User: The target is a Streptomyces SH3 domain-containing protein: MLSAKIRRSAAWGGVVATLTGAWVLGGAGTANAAGFHTANVQVNVRTGPSTSHRIIQVLPARSVVNIVCQTEGERVTGTYGTSAIWDKLSNNGFVSDTNVNTGSDGYIPGSPRCSGSPS

The starting nanobody, numbered sequentially, is: QVQLQESGGGLVQPGGSLRLSCAASGLTSSINVMGWFRQAPGKEREFVAMITRSGANTDYADSVKGRFTISRDNGKNTVYLQMDSLKPEDTAVYYCAAAFGEVSPEDMGRSVDSWGQGTQVTVSS

Here is the predicted structure of the unmutated complex.
């Protein structure tokens, strides 16, 4: 029986099911290719994962972003629907996942969560 | 900048129909959601209907469900509000609204980034 471990569904290591040695696992693969197009509209980049956080940048339509981690925030409706998932970018700004074409309805497989972990 | 221009308002008898249009111009690539609000004399502005850029997601105030239909032209920045079975309580100034990023379902008005100047709809015998 081929398991999800052999599919490498996790973007971080997972070869041995434990993440205690994450630096050793060298999670080659999807994390390195985490560039995603934003929606075909301008997209707000905010200081945090809600509409009450200030907009610090507005990205052009179909910008490419690197998502360093994802977190739960305010549930909002955007281009791709309604979600409480927010994506932290490499510039430390946050975008609503409803405006990023990740190919996934939920969290991106293998992308770390932002809570409690440096990313 | 985004500018919104409403048209199609007017005077109509109860039970009649009107179709409002709102054309967006300027930096329209920033618009993710468009919709309609209305304000009757002495009342607060209230949500009427919204539609997402894809057209796949719509929402309506309970007071207009089944009578009003919001739609959007493919590839254009124009939305329409078809208003059927009009009642005197539908009398109001109707405002087109645009949201650039994401909207909070709990407070649609707070999410609006640009407003039109409004068009009057009057329903009376």
């Amino acid at each position: 029986m081929l398991s999800a471990k052999i599919r490498r569904s996790a973007a971080w290591g997972g070869v041995v099911a434990t993440l205690t040695g994450a630096w050793v696992l060298g999670g080659a693969g999807t994390a390195n290719a985490a560039g995603f197009h934003t929606a075909n509209v301008q997209v707000n980049v905010r200081t945090g994962p809600s509409t009450s956080h200030r907009i610090i940048q507005v990205l052009p339509a179909r910008s490419v972003v690197n998502i360093v981690c994802q977190t739960e925030g305010e549930r909002v409706t955007g281009t791709y629907g309604t979600s409480a998932i927010w994506d932290k970018l490499s510039n430390n700004g946050f975008v609503s996942d409803t405006n990023v074409n990740t190919g996934s309805d939920g969290y991106i497989p293998g992308s770390p969560r932002c809570s409690g972990s440096p990313s | 900048q985004v500018q919104l221009q409403e048209s199609g308002g007017g005077l109509v008898q109860p039970g009649g129909s009107l179709r409002l249009s709102c054309a967006a111009s300027g930096l329209t690539s920033s618009i993710n959601v468009m919709g309609w609000f209305r304000q009757a004399p002495g009342k607060e502005r209230e949500f009427v209907a919204m539609i997402t850029r894809s057209g796949a997601n719509t929402d309506y105030a309970d007071s207009v469900k089944g009578r009003f239909t919001i739609s959007r032209d493919n590839g254009k920045n124009t939305v329409y509000l078809q208003m059927d079975s009009l009642k005197p309580e539908d009398t109001a100034v109707y405002y087109c609204a645009a949201a650039f990023g994401e909207v909070s379902p709990e407070d649609m008005g707070r999410s609006v980034d640009s407003w039109g100047q409004g068009t009057q709809v009057t329903v009376s015998s």

Reply: All structures and binding effects here are computed predictions, not measurements.

User: Assume p.Ser30Arg were introduced into the binder. Is binding predicted to drop?

Reply: No, it's predicted to rise. In CDR1, Ser30 only grazes target Gln42, whereas arginine lies against Gln42 and Val58 and hydrogen-bonds to Asn44. Its longer reach probably explains the gain. This variant becomes the parent, on which the next step builds.

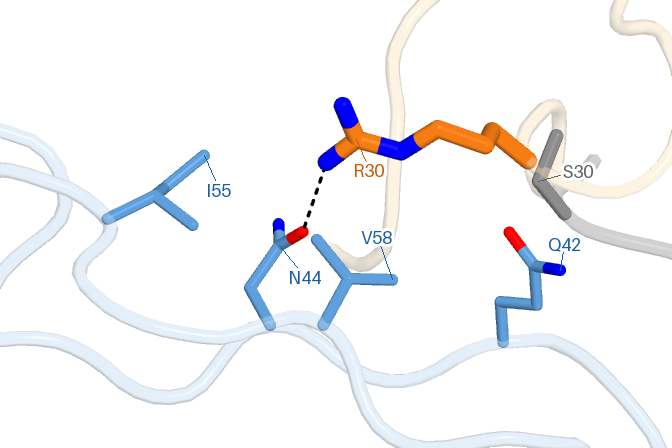
p.Ser30Arg near target Gln42, Asn44, Ile55 and Val58, with the old side chain gray, the new one orange and target residues blue. The close-ups each come from a single predicted structure, whose polar contacts are dashed; the description keeps to bonds found in a majority of the models.

User: Could you tell me if p.Arg53Ser makes this a weaker binder?

Reply: Not weaker; predicted to be stronger, in fact. Arg53 in CDR2 rests on target Val41, while serine just brushes Val41 and Thr79. Reduced contact doesn't explain a gain, though a bulky, charged residue may be awkward beside nonpolar valine. Ser53 is kept.

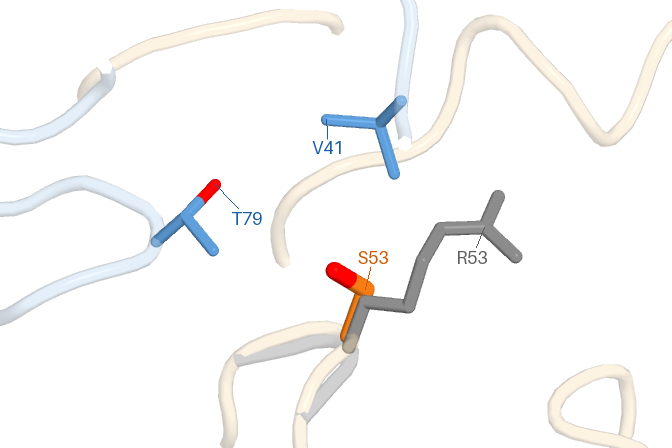
p.Arg53Ser near target Val41 and Thr79, with the old binder laid onto the new pose.

User: Is binding enhanced by p.Ser53Tyr/p.Asn57Ile/p.Phe100Arg?

Reply: No, it's predicted to be diminished. In CDR2, Tyr53 meets target Val41, and Ile57 settles against Tyr80 and Gly81, which asparagine only skimmed. In CDR3, position 100 loses its backbone hydrogen bond to target Asn44, while binder Gly101 gains one to Asn99. No single mutation can be blamed, and the parent stays.

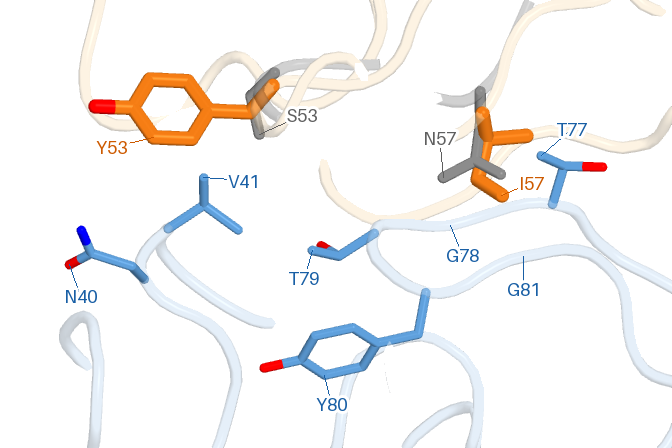
p.Asn57Ile and p.Ser53Tyr near target Val41, Tyr80 and Gly81.

User: Should p.Ser29Phe/p.Asn57Tyr/p.Pro105Val go into the affinity-maturation round?

Reply: Yes; it seems to boost predicted binding. Phe29 in CDR1 trades a backbone hydrogen bond with target Gln42 for packing. Tyr57 covers target Thr77 and Gly81 and hydrogen-bonds to Thr82. Val105 in CDR3 keeps proline's contact with target Val76 and adds packing and a backbone hydrogen bond with Arg75; unlike proline, valine has a backbone NH to donate.

These gains apparently outweigh the hydrogen bonds lost from binder Asn32 to Thr79 and Asn99, and from binder Phe100 to Asn44. All three mutations carry forward.

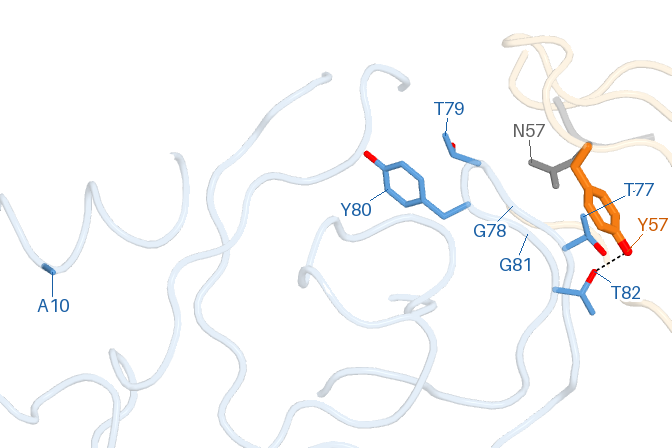
p.Asn57Tyr near target Thr77, Gly81 and Thr82.

User: Tell me whether p.Asn32Phe affects binding.

Reply: It seems to: predicted binding weakens sharply. Asn32 in CDR1 sits against target Val41, but phenylalanine finds no lasting contact. Binder Phe100 now leans on target Gln42, Asn44 and Val58, suggesting that the added bulk rearranges the loops. The parent keeps Asn32.

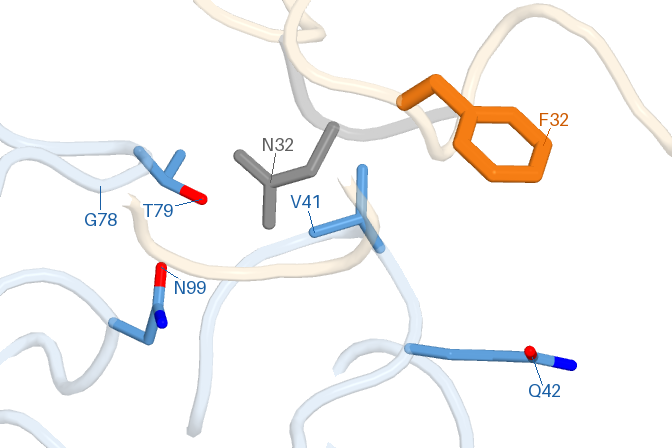
p.Asn32Phe near target Val41, Gln42, Thr79 and Asn99.

User: What's the likely effect of p.Tyr57Gln?

Reply: Likely a loss in predicted binding. Glutamine still touches target Gly81 but gives up the Thr77 packing and Thr82 hydrogen bond. A new bond from binder Ser54 to the target's Thr79 backbone apparently can't replace the ring's broad contact, so Tyr57 stays.

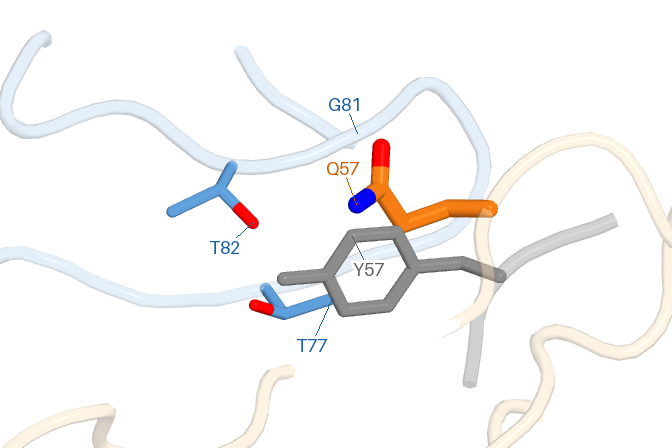
p.Tyr57Gln near target Thr77, Gly81 and Thr82.

User: Assume the next step introduces p.Gly101Ser/p.Val103Thr/p.Arg110Phe. Is binding predicted to drop?

Reply: Yes, predicted to drop steeply. All three lie in CDR3. Ser101 adds hydrogen bonds to target Gln42, Asn44 and Asn99, and Thr103 retains the backbone bond with Thr77. However, Phe110 forfeits arginine's salt bridge with target Glu74 and hydrogen bond to Thr51, and binder Glu102 comes off Trp86. The cause isn't isolated, and the set is dropped.

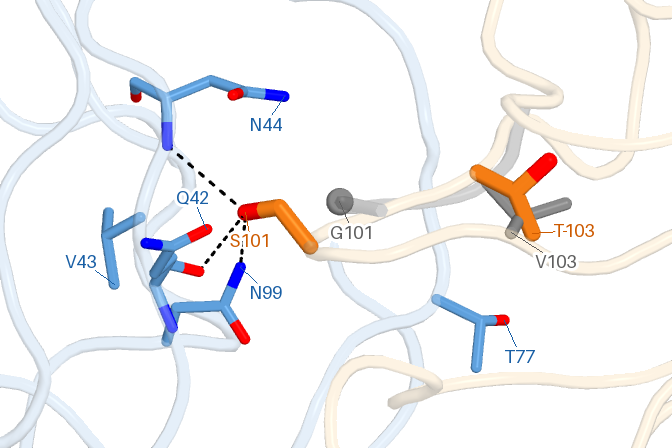
p.Gly101Ser and p.Val103Thr near target Gln42, Asn44, Thr77 and Asn99.

User: I was wondering whether p.Val103Gln makes this a weaker binder.

Reply: Yes, a much weaker one in the prediction. The backbone bond with target Thr77 survives, and binder Thr52 gains contact with Thr79, so the contacts don't explain it. A longer, polar side chain may suit this spot poorly. Val103 remains.

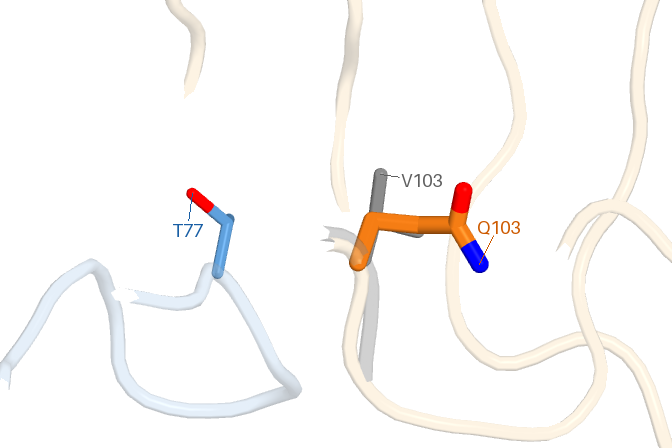
p.Val103Gln beside target Thr77.

User: Is binding enhanced by p.Ala56Ser/p.Asp107His/p.Gly109Lys?

Reply: Yes, it's predicted to be enhanced. In CDR2, Ser56 offers a hydroxyl to the backbone of target Thr79, where alanine made no stable contact. CDR3 positions 107 and 109 stay off the target, though their shift toward positive charge might matter. Binder Arg30 and Asn32 gain contacts with target Gln42, while binder Arg110 loses its bond to Thr51. All three mutations join the parent, with the credit unresolved.

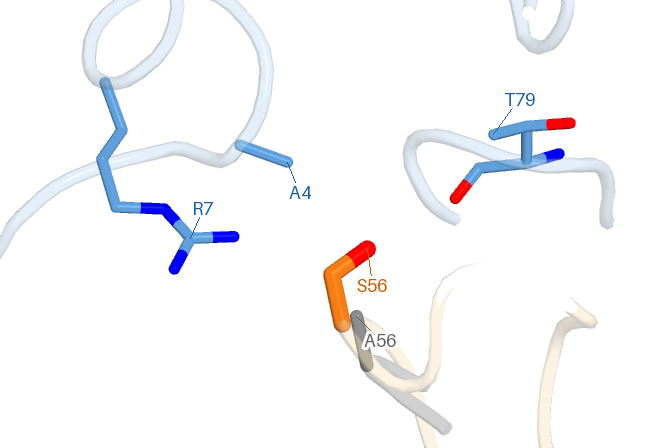
p.Ala56Ser near target Ala4, Arg7 and Thr79.

User: Should p.Arg30Lys/p.Tyr57Phe/p.Val112Phe go into the maturation round?

Reply: Yes; it's expected to boost binding. Lys30 rests on target Gln42 as arginine did. Phe57 keeps the ring against target Thr77 and Gly81, so tyrosine's bond to Thr82 looks dispensable. Neither residue at CDR3 position 112 holds a target contact. The contacts leave the gain unexplained, but this is the new parent.

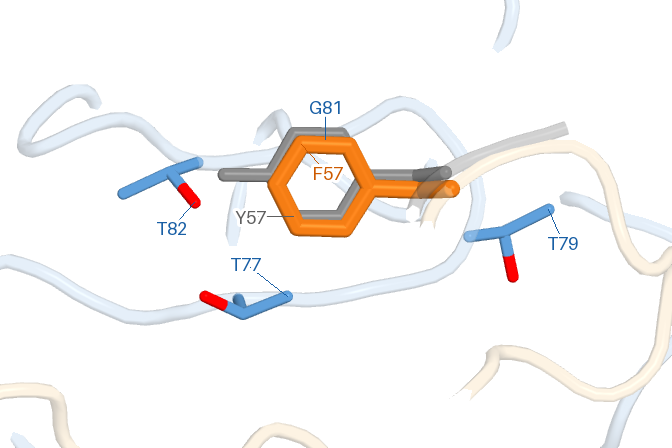
p.Tyr57Phe near target Thr77, Gly81 and Thr82.

User: Tell me whether p.Phe29Tyr/p.Asn32Phe/p.Met50Leu affects binding.

Reply: It seems to: modelled binding weakens greatly. Tyr29 sits more firmly on target Gln42, and Phe32 spreads across Val41, Gln42, Val43 and Asn99, but asparagine's bond to the Gln42 backbone disappears. Binder Lys30 and Phe100 also lose their Gln42 contacts, and Leu50 in CDR2 scarcely reaches target Thr77, where methionine packed. Phe32 is a suspect, given its earlier effect alone. The parent is unchanged.

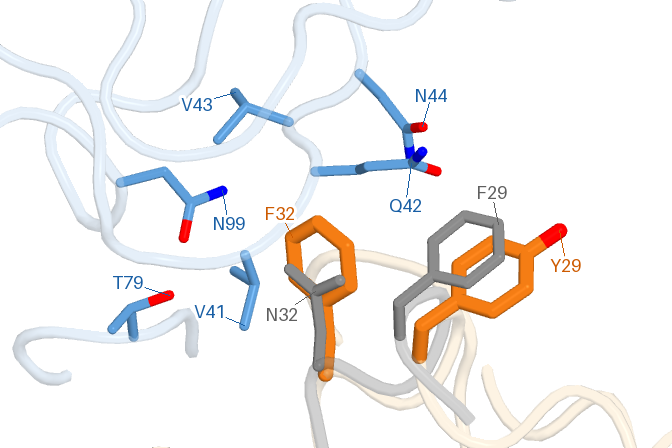
p.Asn32Phe and p.Phe29Tyr near target Val41, Gln42, Val43 and Asn99.

User: What's the likely effect of p.Val103Tyr?

Reply: Likely a large loss in computed binding. Tyrosine keeps the backbone bond and adds packing against target Thr77, but binder Met50, Ser56 and Phe57 lose contacts with Thr77, Thr79 and Gly81, respectively. The ring may crowd CDR2 away from this target loop. The mutation is discarded.

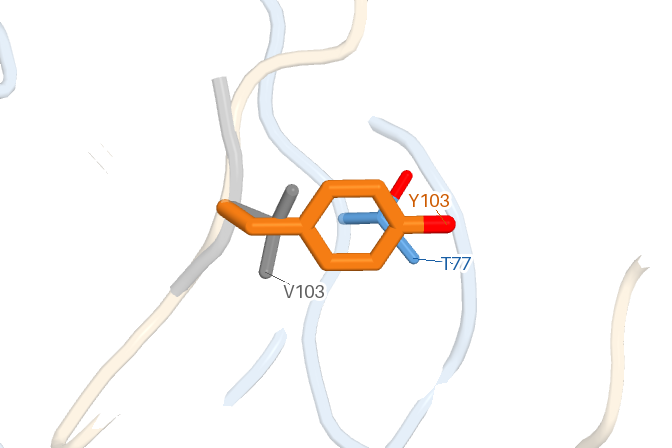
p.Val103Tyr beside target Thr77.

User: Assume p.Phe57Arg were introduced. Is binding predicted to drop?

Reply: No, it's predicted to stay about level. Arginine keeps the contact with target Gly81 but not Thr77, and binder Ser56 loses its bond to Thr79. Perhaps a long side chain with a flat tip can stand in for a ring. Without a gain, the parent keeps Phe57.

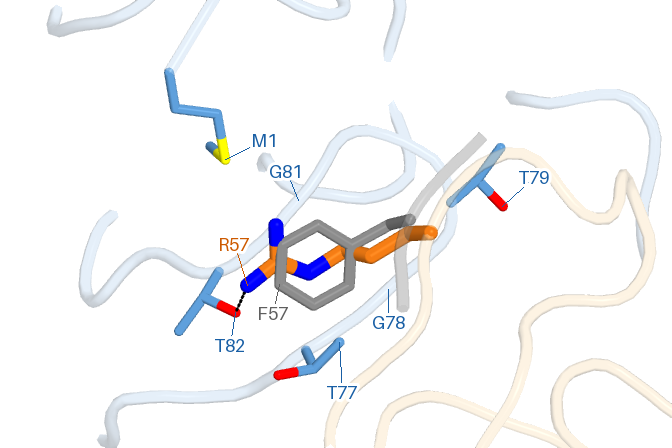
p.Phe57Arg near target Thr77, Thr79 and Gly81.

User: Might you tell me if p.Lys30Asn/p.Val33Ile/p.Phe57Ser makes a weaker binder?

Reply: Yes, it's predicted to be weaker. Asn30 still meets target Gln42, Ile33 in CDR1 newly reaches Thr77, and binder Glu102 gains a bond to Asn99. But little Ser57 loses the ring's contacts, and binder Asn32 releases the Gln42 backbone. Lost bulk at 57 is a plausible cause, though this step doesn't isolate it. None is kept.

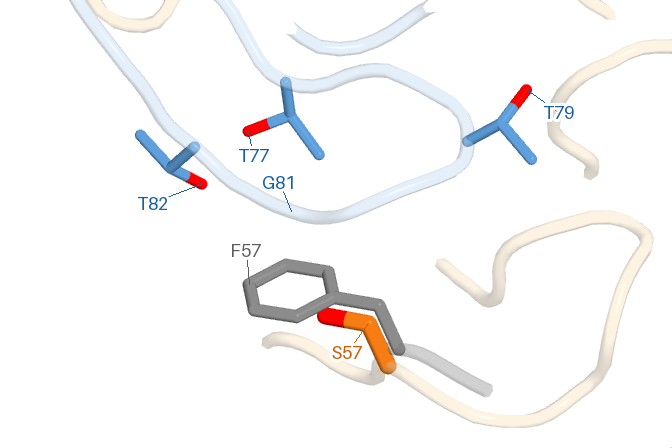
p.Phe57Ser near target Thr77 and Gly81.

User: Is binding enhanced by p.Asn32Phe/p.Gly101His/p.Val105Lys?

Reply: No, it's predicted to be greatly diminished. Lys105 preserves valine's contacts and adds target Thr82, while His101, like glycine, hardly engages the target. Phe32 touches target Val41 and Gly78, but binder positions 32, 30 and 100 again lose their hold on Gln42. That repetition points toward Phe32 without clearing the others. The parent stands.

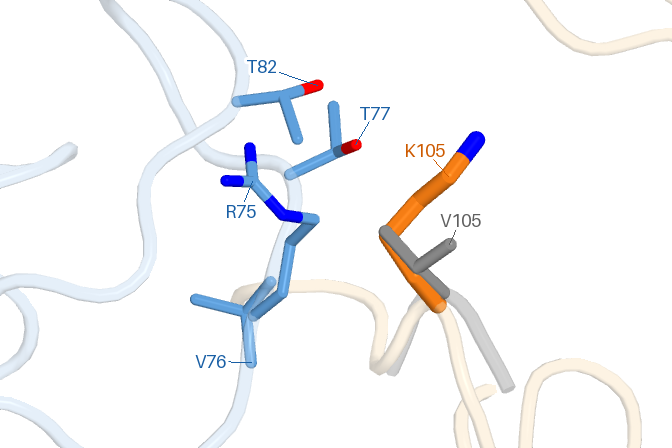
p.Val105Lys near target Arg75, Val76 and Thr82.

User: Should p.Phe100Trp/p.Glu102Phe/p.Val105Thr go into the maturation round?

Reply: No; it seems to undermine predicted binding severely. The variant can't be placed reliably on the target, so its contacts are unknown. In the parent, Phe100 and Val105 make backbone bonds to target Gln42 and Arg75, while Glu102 forms a salt bridge with Arg46 and nestles against Val76, Trp86 and Ser96. Losing that charge pair is a likely cause, though the other mutations may contribute. The set is rejected.

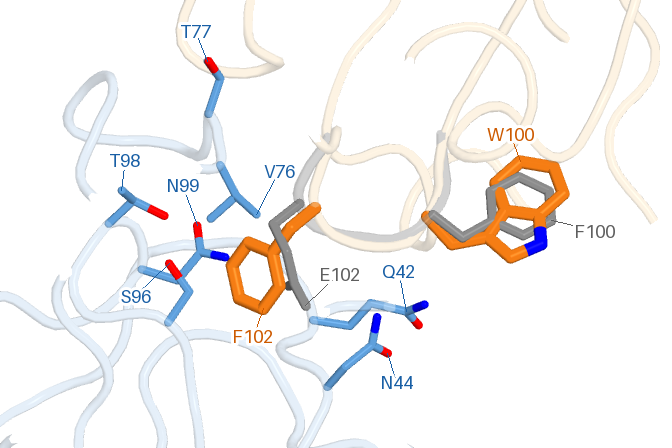
p.Glu102Phe and p.Phe100Trp, laid onto the parent's pose, near target Gln42, Val76 and Ser96.

User: Which design is best overall?

Reply: The current parent, which has a confidently modelled interface and is predicted to bind far better than the start. It carries p.Ser29Phe/p.Ser30Lys/p.Arg53Ser/p.Ala56Ser/p.Asn57Phe/p.Pro105Val/p.Asp107His/p.Gly109Lys/p.Val112Phe.

Its sequence is: QVQLQESGGGLVQPGGSLRLSCAASGLTFKINVMGWFRQAPGKEREFVAMITSSGSFTDYADSVKGRFTISRDNGKNTVYLQMDSLKPEDTAVYYCAAAFGEVSVEHMKRSFDSWGQGTQVTVSS

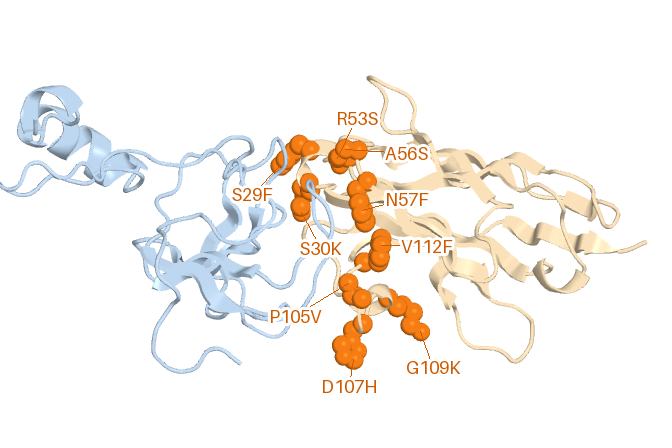
The final complex, with the target pale blue, the binder pale orange and side chains that differ from the start as orange spheres.

User: What does this target want from a binder?

Reply: The predictions favor a CDR3 that pairs its backbone with target Thr77 and Arg75 through Val103 and Val105, sets acidic Glu102 against Arg46, and hydrogen-bonds to Glu74 through Ser104. In CDR2, they favor small Ser53, Met50 against target Thr77, a hydroxyl at 56 for the Thr79 backbone, and a large side chain such as phenylalanine at 57 over Gly81. In CDR1, Lys30 and compact, polar Asn32 hold the target's Val41 and Gln42 patch.

They argue against phenylalanine at binder position 32, glutamine or tyrosine at 103, and glutamine at 57. Shrinking 57 to serine or replacing Gly101, Glu102 or Arg110 also looks risky, though that evidence comes only from combined mutations.